Engineer: This site on ATP synthase subunit delta, from bacteria, mixes oily side chains with acids and lysines. How does a helical minibinder cover the oily parts while accommodating the charges?

Target sequence: MSTSAIAKRYARALVGIGAERKLVDQFGKELAQVRQAFASEAFLRLILESPTFPLAKKSAILADLVETLKLSEGMRAFLGLLLEKDRLSFLEQITETYRELADDMAGVQRARVISAAELDADQQKAIRECLEKQTGKTIELTVDVDPELIGGIQVEIGGRLFDACLKTQLKRIEDTLKKG

Starting binder: GRSRSSSMSARERRFMLKVYSFLLEFLQLQLAEARRARARASGRERRRLSRRIRRLRSMIATARRKYRAAKAA

A model of the two together, with the target as the first chain:
């Protein structure tokens, strides 16, 4: 069974529990907190993923992490299962797959705008409305400012840069940004 | 070194000190084992163990630095 298939199985199970208990958003946020803790300290991953470090000590470290991050009982149980099954190495992919499943459930598409200058509320609304029309989904927009950006503005959806169909509308916003 | 822009609570600091302490204990046991094995080895196996010992010592040094930094904060 592929790594993707294993991660998908765990993510689906957690989404299902979340949907039943109305905790889908909370579990998503809690997964992101754990991902960030692992990203901030590689030694934490090293310990928890090591086959030679005793399970009892790994369990104690995990319990302390759950307490430190104030994670829900549902998330505590889920992470405990991953540890018991030696599946914490899949956490990154489980987190990504969980977010995709949760977004699909809610009819949400995430989009990232990279702009040479800050965008006001009207400009953000225009981008959101364009993307909603094209995708049929609710858009969660994140705006990053990069003054070095050639072309003035880019839109990224699902990790891909958006193509020519949106280009005309981005051009109009780019022209507005340059009129300052 | 770790960026100093990051601020930790006392609870988070205590947690990280525990992590580094467990890691150091683990790595020191692995280092002792590797040194004993190297003492009995020759040829290719001895060279492999020497590389492993160097990696373990580097990790121990890094973990000690992180421990001291977290304790001083």
């Amino acid at each position: 069974m592929s790594t993707s298939a294993i991660a998908k199985r765990y993510a689906r199970a957690l989404v299902g529990i979340g949907a039943e208990r109305k905790l889908v958003d909370q579990f998503g946020k809690e997964l992101a907190q754990v991902r960030q803790a692992f990203a901030s300290e590689a030694f934490l991953r090293l310990i928890l993923e090591s086959p030679t470090f005793p399970l009892a000590k790994k369990s104690a470290i995990l319990a302390d992490l759950v307490e430190t991050l104030k994670l829900s009982e549902g998330m505590r149980a889920f992470l405990g299962l991953l540890l018991e099954k030696d599946r914490l190495s899949f956490l990154e992919q489980i987190t990504e797959t969980y977010r995709e499943l949760a977004d699909d459930m809610a009819g949400v598409q995430r989009a990232r705008v990279i702009s040479a200058a800050e965008l006001d509320a009207d400009q953000q609304k225009a981008i959101r409305e364009c993307l909603e029309k094209q995708t049929g989904k609710t858009i969660e927009l994140t705006v990053d400012v990069d003054p070095e950006l050639i072309g003035g503005i880019q839109v990224e959806i699902g990790g891909r840069l958006f193509d020519a169909c949106l280009k005309t509308q981005l051009k109009r916003i780019e022209d507005t940004l340059k009129k300052g | 070194g770790r960026s100093r822009s990051s601020s930790m609570s006392a609870r988070e600091r205590r947690f990280m000190l525990k992590v580094y302490s467990f890691l150091l204990e683990f790595l020191q046991l692995q280092l002792a084992e590797a040194r004993r094995a190297r003492a009995r080895a020759s040829g290719r196996e001895r060279r492999r163990l020497s590389r492993r010992i160097r990696r373990l010592r580097s990790m121990i040094a890094t973990a000690r630095r992180k421990y001291r930094a977290a304790k001083a904060a």

Analyst: All the structures and outcomes here are computed, and no affinity is measured. The binder's first helix lays F15, F22, L23 and F26 across a hydrophobic patch that includes the target's F43, L44, I47, F53, I61 and L65. Binder K18 pairs with target D64, and K66, on the second helix, with target E41.

Engineer: Up, down, or flat: predicted binding after Y20W?

Analyst: Down, so Y20 stays. On the first helix, this tyrosine hydrogen-bonds to target E41 and rests against target F43. Tryptophan is bulkier and lacks the hydroxyl, which may explain why this candidate cannot be placed reliably.

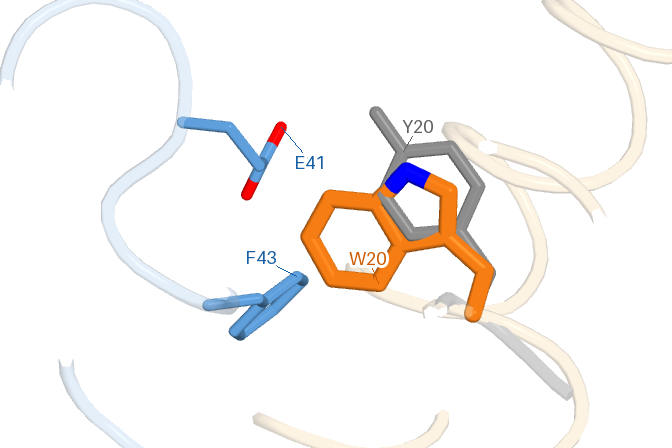
Y20W overlaid on the earlier pose near target E41 and F43, with the old side chain gray, the new one orange and target residues blue. Each close-up shows one of several predicted models, with close polar atoms joined by dashes; the discussion ignores those that don't recur across predictions.

Engineer: Should I prioritize Q30N+K66R when choosing which binders to make?

Analyst: No, predicted binding falls. Binder Q30 only grazes target T52, whereas K66 forms a salt bridge with target E41 and lies against F43. Arginine keeps the charge but changes its geometry. With no dependable model of this complex, I cannot blame either substitution alone.

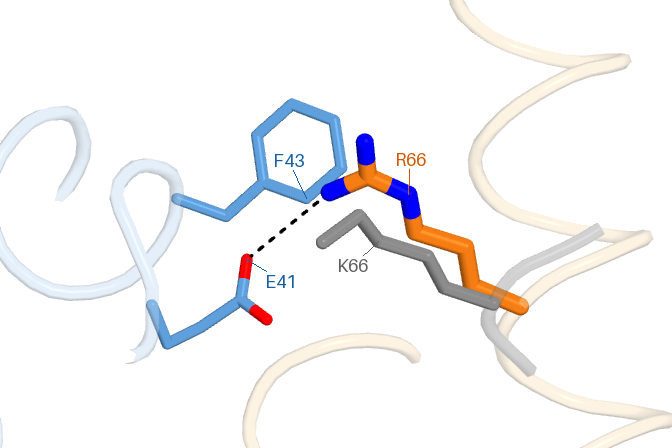
K66R beside target E41 and F43.

Engineer: Is predicted binding preserved, improved, or reduced following M59G+A63G?

Analyst: Reduced, and the binding mode becomes uncertain. In the starting design, binder M59 brushes target F43 and L46, and A63 sits against F43. Glycines remove those side chains and may also loosen the second helix.

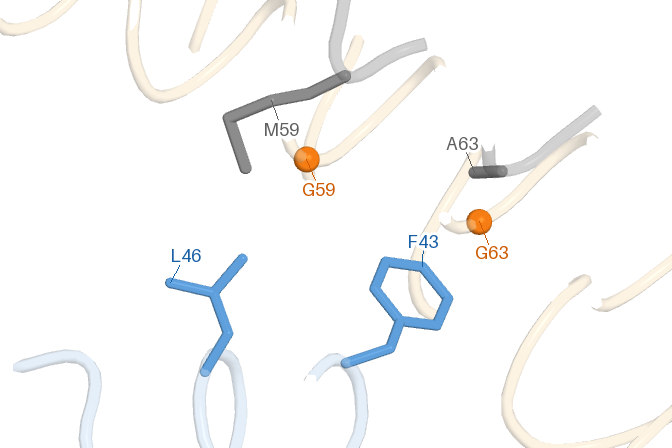
M59G+A63G near target F43 and L46.

Engineer: Is F22T a neutral change as far as binding goes?

Analyst: No, it is predicted to be highly beneficial, and this candidate becomes the best design so far. In the middle of the first helix, phenylalanine touches target F53 and I61. Threonine retains both and adds target K57, while binder V19 now meets target F43 and I61. Perhaps the smaller side chain lets the helix settle more snugly.

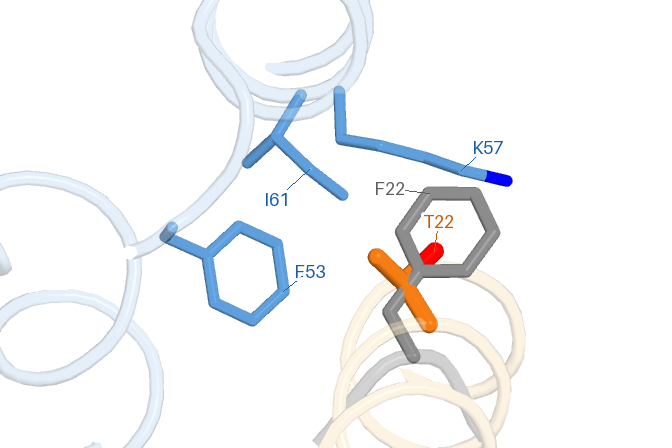
F22T with target F53, K57 and I61.

Engineer: Is binding impaired by L23Q+F26L?

Analyst: Yes, severely in the prediction, so neither is kept. Binder L23 covers target F43 and I47, and F26 meets target F53 and P54. The candidate has no trustworthy placement. Putting a polar amide on an oily patch could be costly, as could losing the ring, but the effects are not separated.

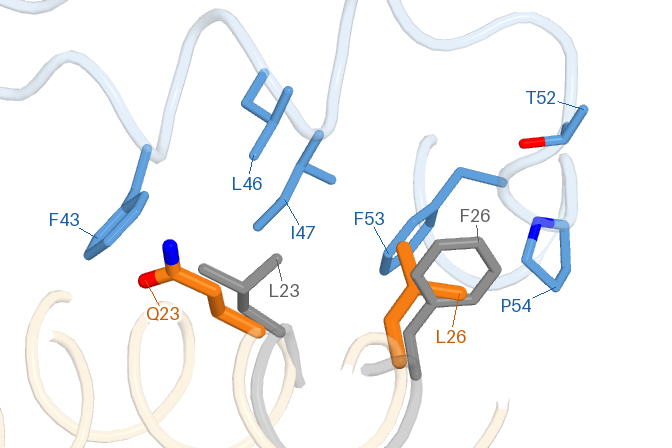
L23Q+F26L overlaid on the earlier pose near target F43, I47, F53 and P54.

Engineer: If we introduce R11L+V19F, should we expect the binder to improve?

Analyst: No, expect no meaningful change, and the F22T design stays. Leucine at binder position 11 touches target T68, as arginine does. Phenylalanine at 19 keeps valine's contacts with target F43, L44 and I61 and adds I47. However, binder F15 and T22 both lose target I61, so the extra bulk may just trade some contacts for others.

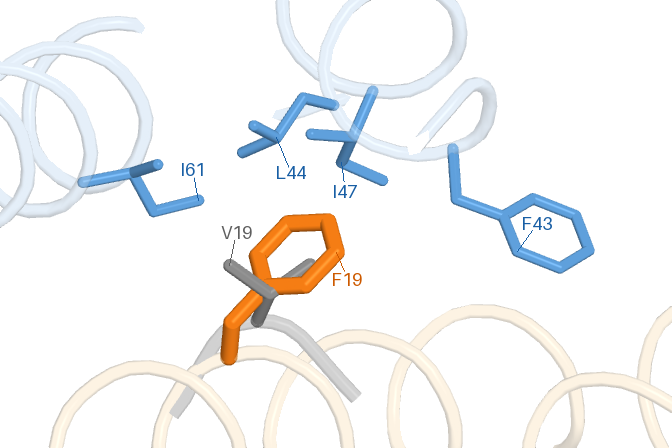
V19F among target F43, L44, I47 and I61.

Engineer: Which way does predicted binding move after S7A+F15L?

Analyst: Up, making this the best design so far. Binder position 7 is in a loop, with no consistent target contact either way. At 15, leucine keeps target I61, D64 and L65 but gives up L44 and T68. Nearby, binder R11 gains target E67, E12 gains T68, and K18 gains A60, although some contacts farther along disappear. The helix seems to sit differently.

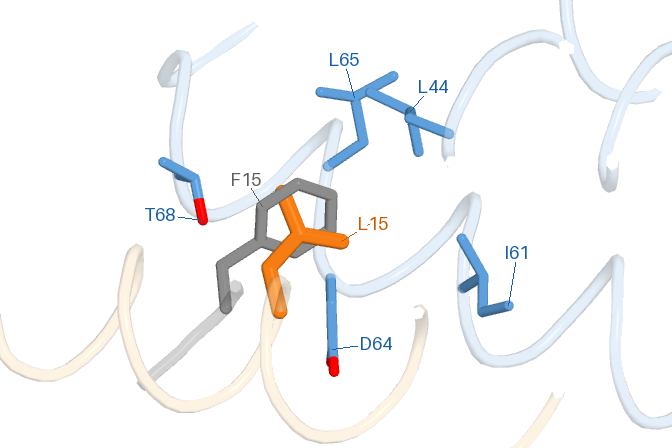
F15L with target L44, I61, D64, L65 and T68.

Engineer: Should I prioritize L15F, with A7 left in place?

Analyst: No, modelled binding falls, so L15 stays. Phenylalanine regains target L44, but binder R11 loses target E67 and K18 loses A60. This reversal isolates position 15 and shows that leucine is favored. I infer that its shape suits the neighboring contacts better, even though the ring itself reaches more of the target.

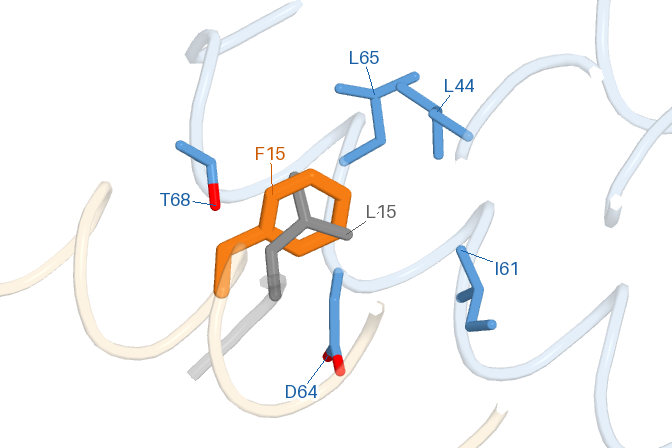
L15F with target L44, I61, D64, L65 and T68.

Engineer: Does L15E+K66R preserve, improve, or reduce predicted binding?

Analyst: It reduces it sharply, leaving no convincing bound arrangement, and is dropped. Glutamate would put a negative charge where binder L15 touches target I61, L65 and the acidic D64, a plausible penalty. K66R also alters the partner of target E41, so the cause is not isolated.

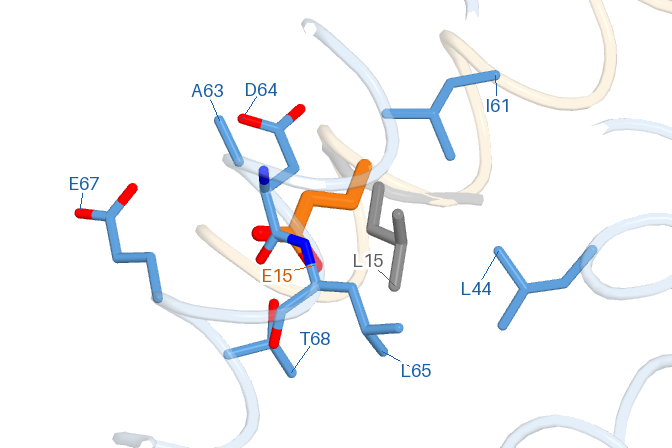
L15E overlaid on the earlier pose near target I61, D64 and L65.

Engineer: Is K18R+F26H neutral for binding?

Analyst: No, it is computed to be beneficial and gives the best design so far. Like lysine, binder R18 touches target A60 and I61 and forms a salt bridge with D64, but it also lies against that aspartate. Binder H26 keeps phenylalanine's contact with target F53 and adds a hydrogen bond to T52. A polar ring plausibly suits this loop, though either substitution could be responsible for the gain.

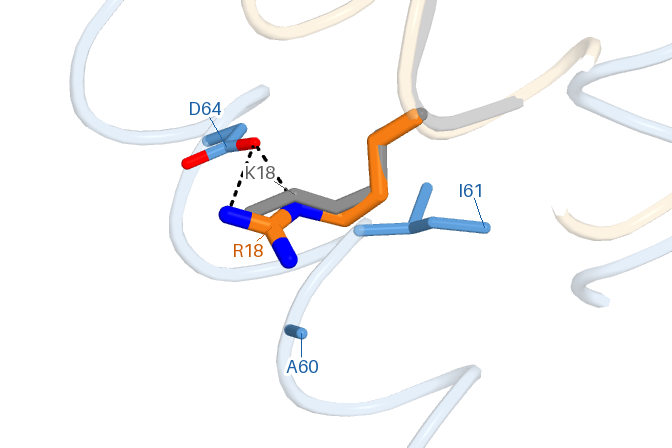
K18R beside target A60, I61 and D64.

Engineer: Does R11D impair binding?

Analyst: No, predicted binding is preserved, and R11 is retained. Aspartate removes the positive charge near target K70 but loses contact with E67. Both residues touch target T68 and share a backbone hydrogen bond with it, which may be why side-chain charge matters little here.

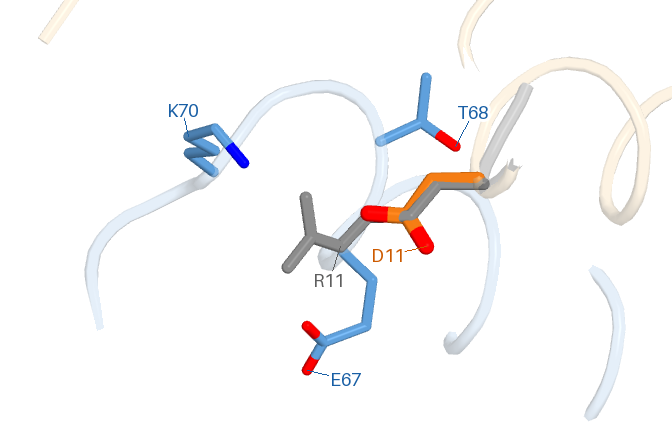
R11D near target E67, T68 and K70.

Engineer: Should we expect improvement from L15Q+R18M?

Analyst: No, expect a steep decline, so both are discarded. Glutamine makes binder position 15 polar beside target I61 and L65, while methionine at 18 cannot form the salt bridge with target D64. Either could matter, and the modelled complex is too uncertain to say more.

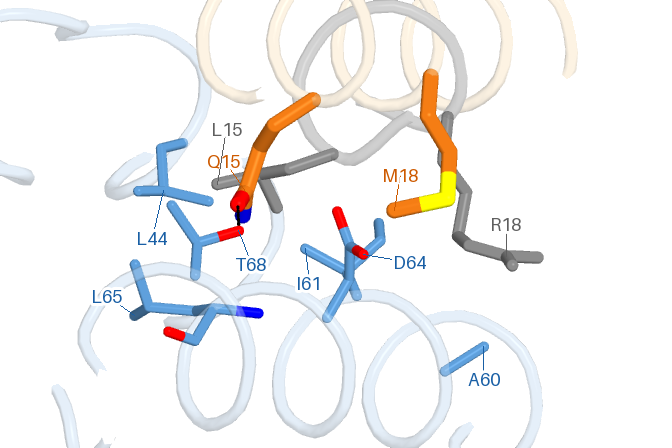
L15Q+R18M near target A60, I61, D64 and L65.

Engineer: Up, down, or flat in the predictions: L15V+T62F?

Analyst: Far down, and not carried forward. Valine at binder position 15 keeps target D64 but loses I61 and L65, suggesting it is too short. On the second helix, F62 touches target F43, as threonine does. Binder Y20 also loses its hydrogen bond to target E41, so the disturbance is widespread and could stem from either substitution.

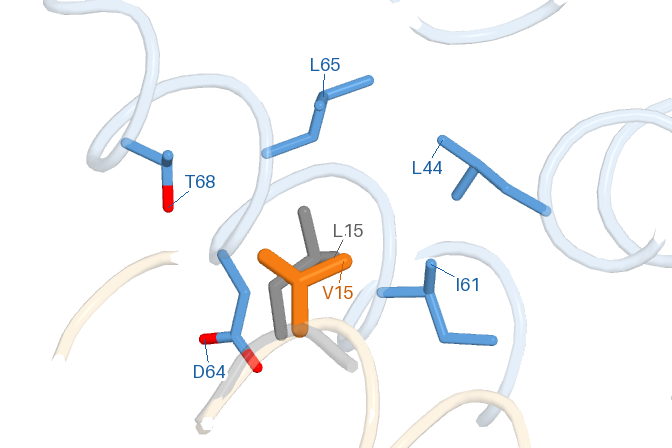
L15V with target I61, D64 and L65.

Engineer: Is E12K+L15F worth prioritizing?

Analyst: No, predicted binding drops heavily. Binder E12 rests against target T68, which lysine hardly reaches. F15 picks up target L44 but loses I61. Binder R11's backbone hydrogen bond to target T68 and R14's salt bridge with D64 both disappear. L15F is unfavorable alone in an earlier design, and E12K may add to that.

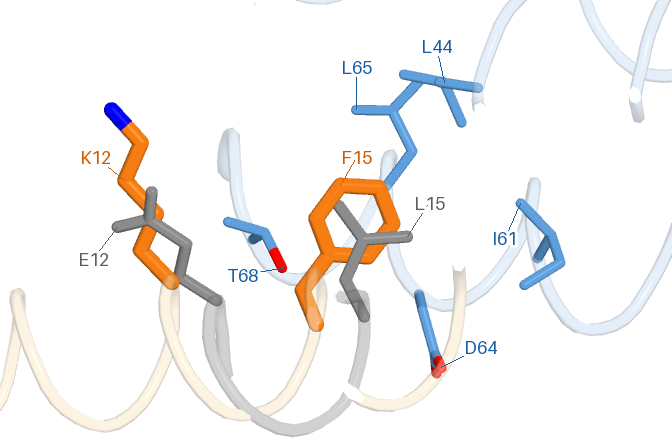
E12K+L15F near target L44, I61, D64, L65 and T68.

Engineer: Following V19T, is predicted binding preserved, improved, or reduced?

Analyst: Preserved, and V19 stays. Threonine has a similar branched shape and holds on to target F43 and L44, though it loses I61. That contact appears dispensable at this binder position.

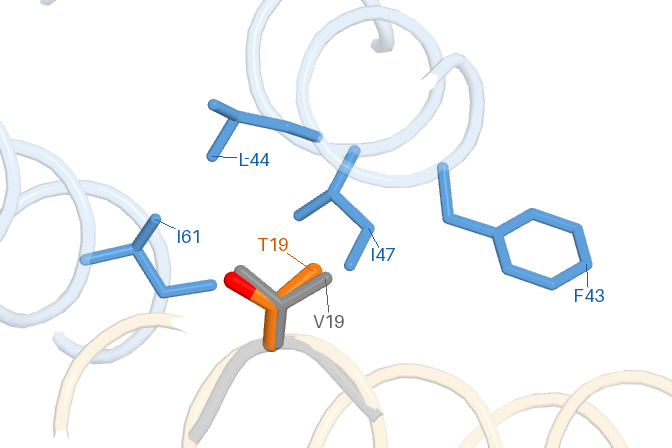
V19T among target F43, L44, I47 and I61.

Engineer: Which design is best overall?

Analyst: The one carrying S7A+F15L+K18R+F22T+F26H. Its predicted binding is far better than the starting design's, and its interface is modelled with confidence.

Final binder: GRSRSSAMSARERRLMLRVYSTLLEHLQLQLAEARRARARASGRERRRLSRRIRRLRSMIATARRKYRAAKAA

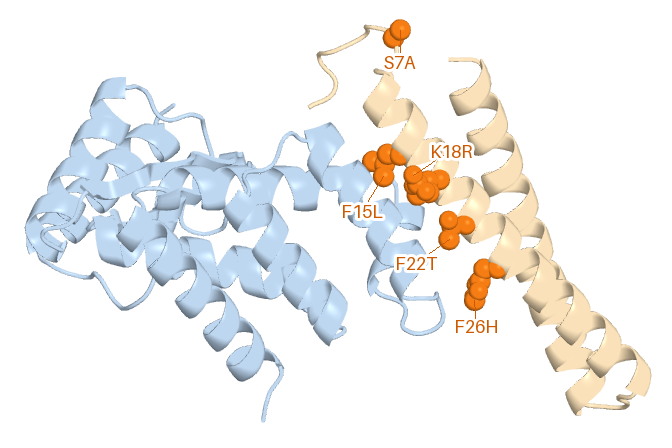
The final complex, with the target pale blue, the binder pale orange and side chains that differ from the start as orange spheres.

Engineer: What does this target want from a binder?

Analyst: The predictions favor a helix with moderately sized side chains over the oily patch. The clearest choices are leucine at binder position 15, against target I61 and L65, and threonine rather than phenylalanine at 22, near target F53 and K57. Binder V19 and L23 cover target F43, with 19 also accepting threonine.

Around that core, the favored design has polar partners. Binder R14 and R18 pair with target D64, E25 with K57, H26 with T52, and Y20 and K66 with E41. Of those, only Y20 is changed alone, and it is preferred to tryptophan. Binder position 11 appears tolerant.

The predictions argue against phenylalanine at 15 or 22. With less certainty, because they come in paired substitutions, they also discourage a short, polar or acidic residue at 15, glutamine at 23, loss of the positive charge at 18, arginine at 66 and glycines in the second helix.